We begin with a 64-residue minibinder that lays its third strand against its target, molybdopterin-guanine dinucleotide biosynthesis protein B from Archaeoglobi.

The target sequence: MIILSIVGSSGSGKTTLIEKLVPELAKMGYRVAVVKHAHKGFEVDVKGKDSQRIFDAGADVAVVSEEKVAIFRRISLQDILKLFQDYDIVLLEGFSKLHFPKIALDNREYENVVFRYNGNFEDVLSFITSLLKSDSRGKT

The starting design: MRKIIDVEPYYIKHNGLLVIAHIKFDDGTTELYPSLYKSKEEVDKKFPTKQDLIDHLQKLENEQ

On that strand, the binder's L32 forms a backbone hydrogen bond with target M1, and Y33 hydrogen-bonds to target H99 and N112. Next door, P34 nestles against target P101 and L131, and L36 rests on target V114. The binder's H14, L18 and I20 cover a hydrophobic patch formed by target V114, F115, F127 and L131, while the end of the binder reaches the target loop carrying H99 and F100.

All the structures and binding changes here are computed predictions, not measurements.

## Step 1: P34T

Replacing the binder's P34 with threonine is predicted to weaken binding greatly. Proline sets its compact ring against target P101 and L131, and its backbone hydrogen-bonds to target N112. The variant cannot be placed reliably, so we can only infer that a polar, branched side chain suits this spot poorly. We keep proline.

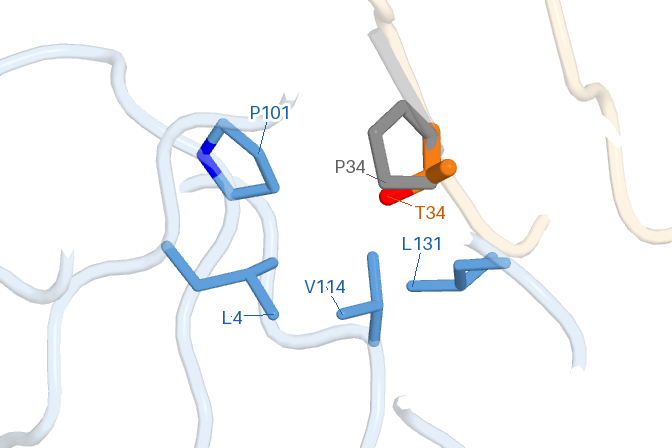
P34T laid onto the earlier pose, with the old side chain gray, the new one orange, and target L4, P101, V114 and L131 blue. Throughout, dashed lines are the polar contacts of just the one model drawn; the text counts only contacts that most of the models share.

## Step 2: Y10E

Y10E, on the binder's first strand, comes out ahead in the prediction. Tyrosine only grazes target R137, whereas glutamate forms a salt bridge with it. That pairing of opposite charges plausibly explains the gain, and this becomes the best design so far.

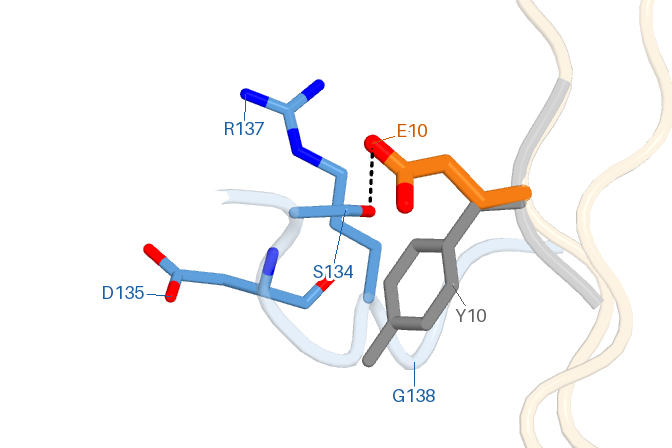
Y10E beside target S134, D135, R137 and G138.

## Step 3: E10K

Now E10K reverses the charge, and this is predicted to strengthen binding further. The salt bridge gives way to a hydrogen bond with the backbone of target S134, and binder P34 gains contact with target I2. Apparently the salt bridge is dispensable. We carry lysine forward.

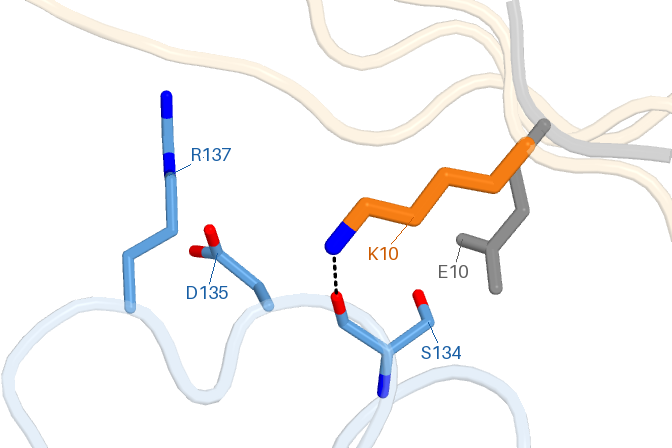
E10K with target S134, D135 and R137.

## Step 4: H22N and L36I

Together, H22N and L36I rank far worse. On the second strand, H22 hydrogen-bonds to target S134 and leans on D135, while asparagine holds no lasting contact. The binder shifts, taking position 36 from target V114 over to I2, L131, S134 and D135, and binder H14 and L18 lose contacts on the hydrophobic patch. We cannot assign the damage to either mutation alone, and neither stays.

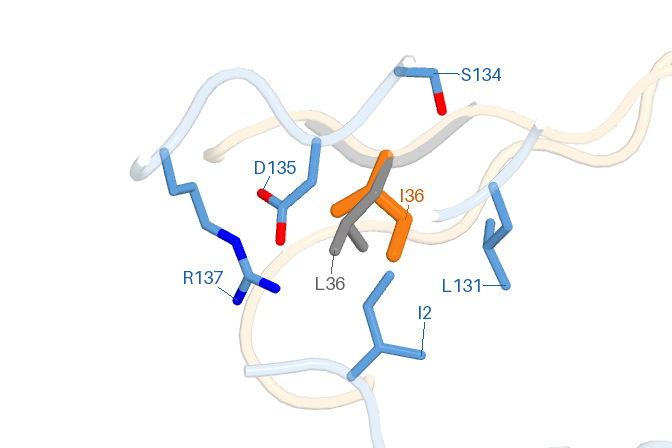
L36I, with the old binder laid onto the new pose, near target I2, L131, S134 and D135.

## Step 5: E31Q

E31Q, on the third strand, is predicted to be tolerated, with no real gain. Glutamate and glutamine both just brush target M1 and I3, so the negative charge seems unnecessary. Binder Q64 loses contact with target H99 at no evident cost. The best design so far is unchanged.

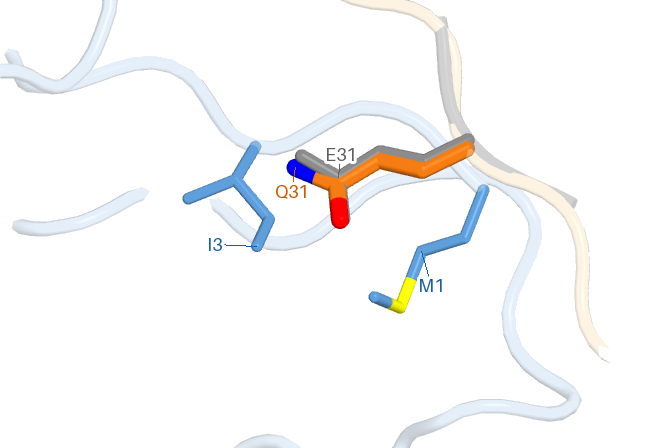
E31Q next to target M1 and I3.

## Step 6: T30K

One position earlier, T30K ranks about the same. Either residue only skims target M1, which suggests this side chain contributes little to the interface. Binder Q64 again lets go of target H99, and we stay with threonine.

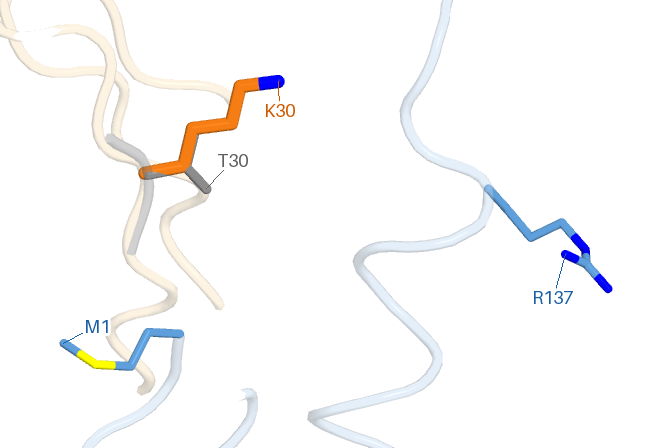
T30K with target M1 and R137.

## Step 7: L36K

L36K is predicted to be severely damaging. Leucine's hydrophobic contact with target V114 disappears, and lysine offers only a backbone hydrogen bond to target N112. Binder I12 and H14 find new contacts, but H22 loses its hold on target S134 and D135. A charged side chain is probably a poor partner for the valine, and leucine stays.

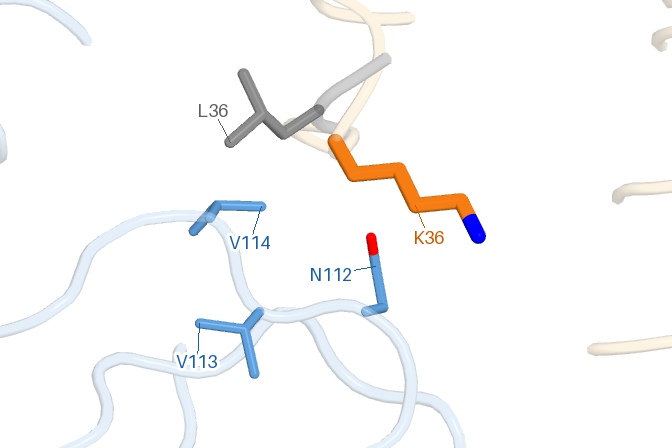
L36K alongside target N112, V113 and V114.

## Step 8: S35G and E63S

The pair S35G and E63S comes out level in the prediction. Position 35 stays at the fringe of target N112 and V114. In the binder's second helix, E63 has already lost the hydrogen bond it makes to target H99 in the starting design, and serine scarcely reaches that histidine. There seems little to lose at either site, and neither mutation is kept.

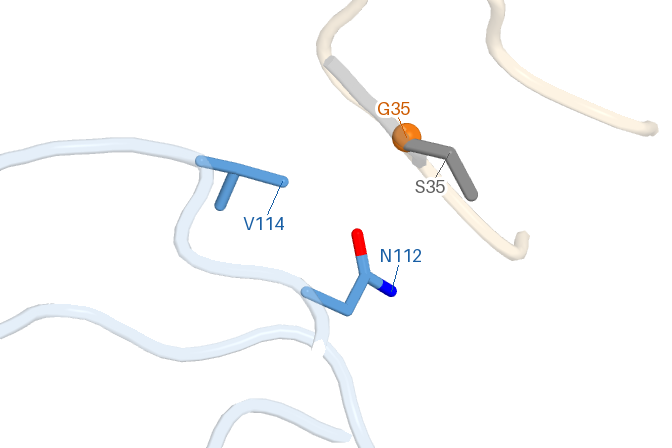
S35G near target N112 and V114.

## Step 9: E31K

E31K comes out far behind in the prediction and is dropped. Glutamate makes only glancing contact with target M1 and I3, and the lysine variant has no dependable placement, so the contacts do not explain the loss. Since glutamine is tolerated here, the added positive charge may be the trouble.

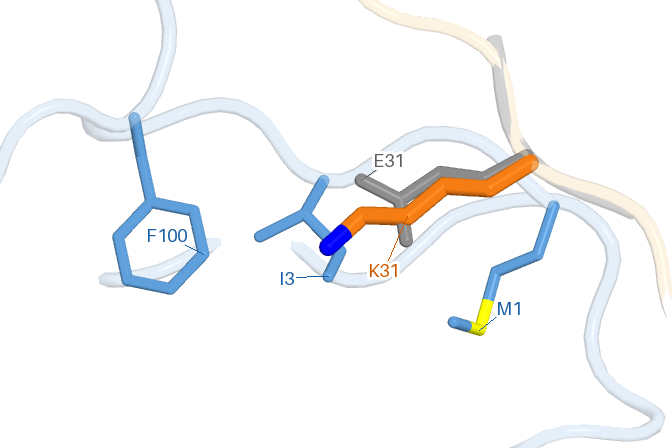
E31K laid onto the earlier pose, with target M1, I3 and F100.

## Step 10: S35K

With S35K, predicted binding is essentially unchanged. Lysine settles against target N112, which serine hardly reaches, but binder L36 loses its contact with target V114. The two effects may cancel, and we keep serine.

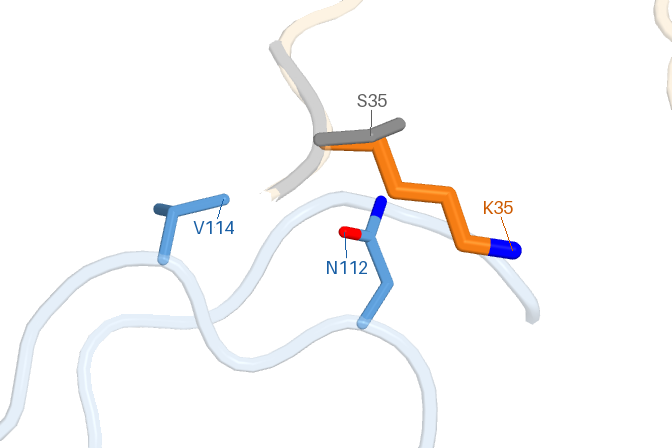
S35K beside target N112 and V114.

## Step 11: P34Y

P34Y ranks far worse than the best design so far. Proline here fits among target I2, P101 and L131, whereas the tyrosine variant yields no trustworthy arrangement on the target. The large ring may not fit, or the strand may need proline's constrained backbone. Proline remains.

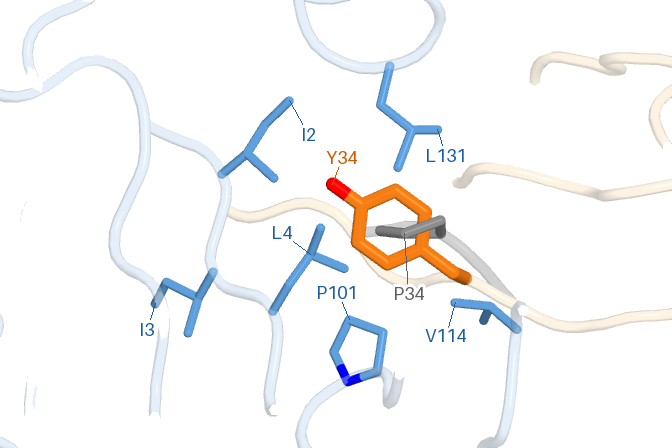
P34Y among target I2, L4, P101, V114 and L131.

## Step 12: Y33L and L36W

Combining Y33L with L36W is predicted to weaken binding sharply. Leucine at 33 still meets target P101, but tyrosine's hydrogen bonds to target H99 and N112 are gone, as is the one from binder L60 to H99. Tryptophan retains target V114 and adds a backbone hydrogen bond to N112, while binder H14 gains a bond to the V114 backbone. The lost bonds are a plausible cause, though tryptophan's bulk could also matter. Both mutations are set aside.

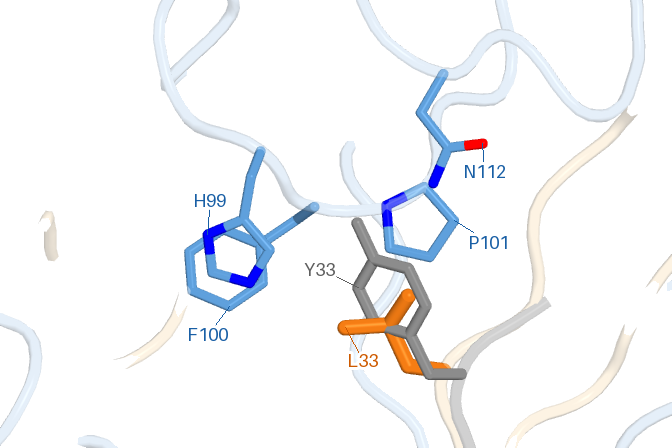
Y33L with target H99, F100, P101 and N112.

## Step 13: I20L and E31Q

I20L together with E31Q is predicted to be advantageous. On the second strand, leucine touches target L131 more lightly than isoleucine does, and binder L32 now reaches L131 too. Position 31 remains peripheral, while binder K10, H22 and P34 give up contacts with target S134, D135 and I2, respectively. Because E31Q alone is neutral, I20L is the likelier contributor, perhaps by rearranging the packing around L131. Both mutations go forward.

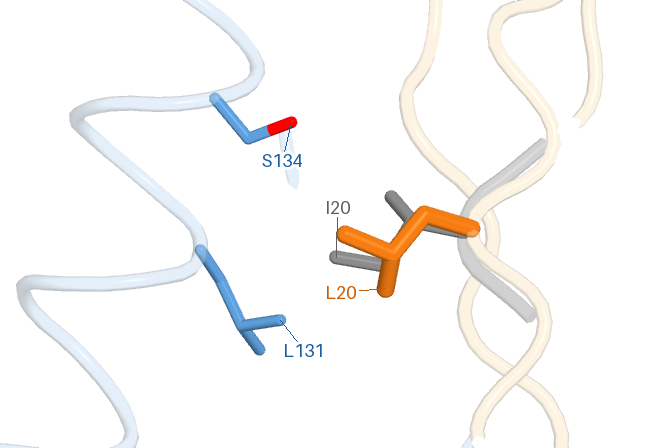
I20L near target L131 and S134.

## Step 14: P34F

P34F falls far behind in the prediction, and we discard it. Phenylalanine keeps proline's contacts and extends to target I2, L4 and V114, although binder L32 loses target L131. So touching more of the target is no guarantee of a better ranking. With threonine and tyrosine also faring badly, proline's particular shape and rigidity look like the common explanation.

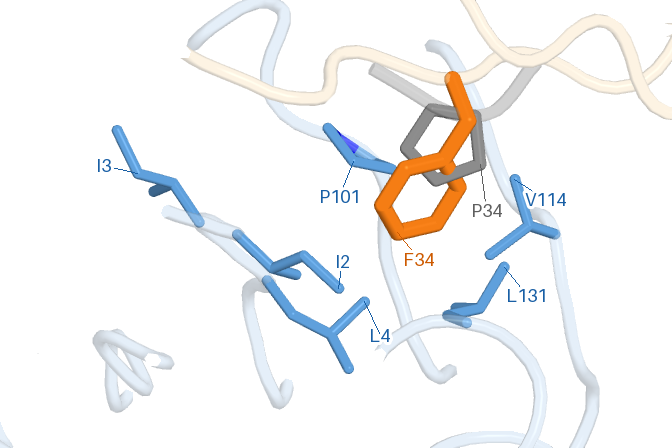
P34F among target I2, L4, P101, V114 and L131.

## Step 15: K10E and H14R

K10E paired with H14R ranks better, giving a new best design so far. Lysine at 10 by now only grazes target S134, and glutamate lightly touches S134 and R137. In the binder's loop, arginine keeps histidine's contact with target F127 but not F115, and binder H22 loses its hydrogen bond to S134. These contacts do not account for the gain, and we cannot credit either mutation separately.

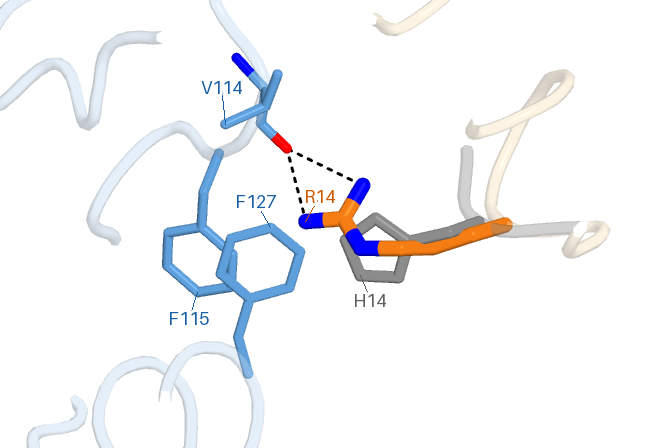
H14R with target V114, F115 and F127.

## Step 16: L36I and E63S

L36I with E63S is predicted to be tolerated, without improvement, so neither is adopted. Isoleucine preserves the contact with target V114, though binder L18 loses its own, and serine at 63 just skirts target H99. This hints that H22N, or its combination with L36I, is the problem in step 4, although the surrounding design differs.

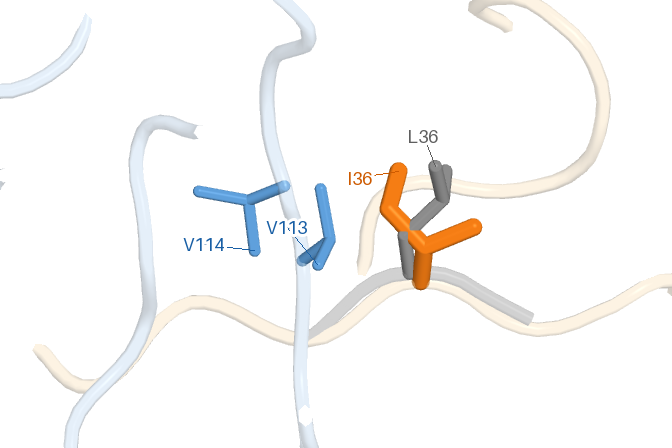
L36I beside target V113 and V114.

## What this target wants

The overall best design comes from step 15. It carries Y10E, H14R, I20L and E31Q, ranks far better than the start, and has a confidently predicted interface.

Its sequence: MRKIIDVEPEYIKRNGLLVLAHIKFDDGTTQLYPSLYKSKEEVDKKFPTKQDLIDHLQKLENEQ

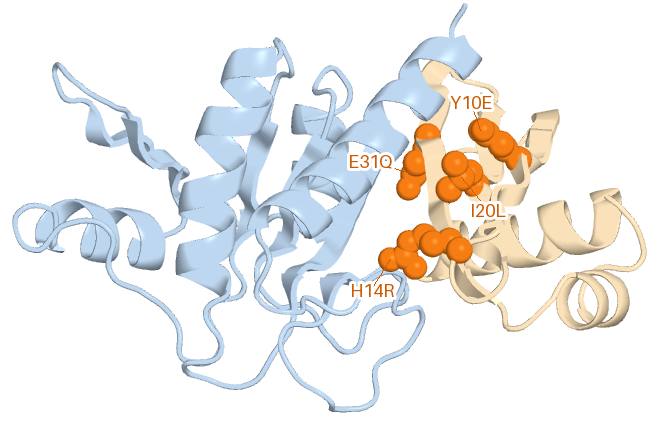
The whole final complex, with the target pale blue, the binder pale orange, and side chains that differ from the start as orange spheres.

The predictions favor a binder whose third strand pairs with target M1 through the backbones of T30 and L32, with the L32 side chain against target I2 and L131. They favor proline at 34 over every replacement tried, and a hydrophobic leucine or isoleucine at 36 facing target V114. Tyrosine at 33 appears useful for combining ring packing with hydrogen bonds to target H99 and N112.

Around that strand, the best-ranked design covers target V114, F127 and L131 with leucines at 18 and 20 and arginine at 14. It keeps H22 against target S134, and L60 and Q64 against target H99. Binder position 10 does well with glutamate or lysine, depending on context, and positions 30, 35 and 63 accept the substitutions tried.

The predictions argue against lysine at 31 or 36, against replacing P34 even when contacts are gained, and against the pairs H22N with L36I and Y33L with L36W.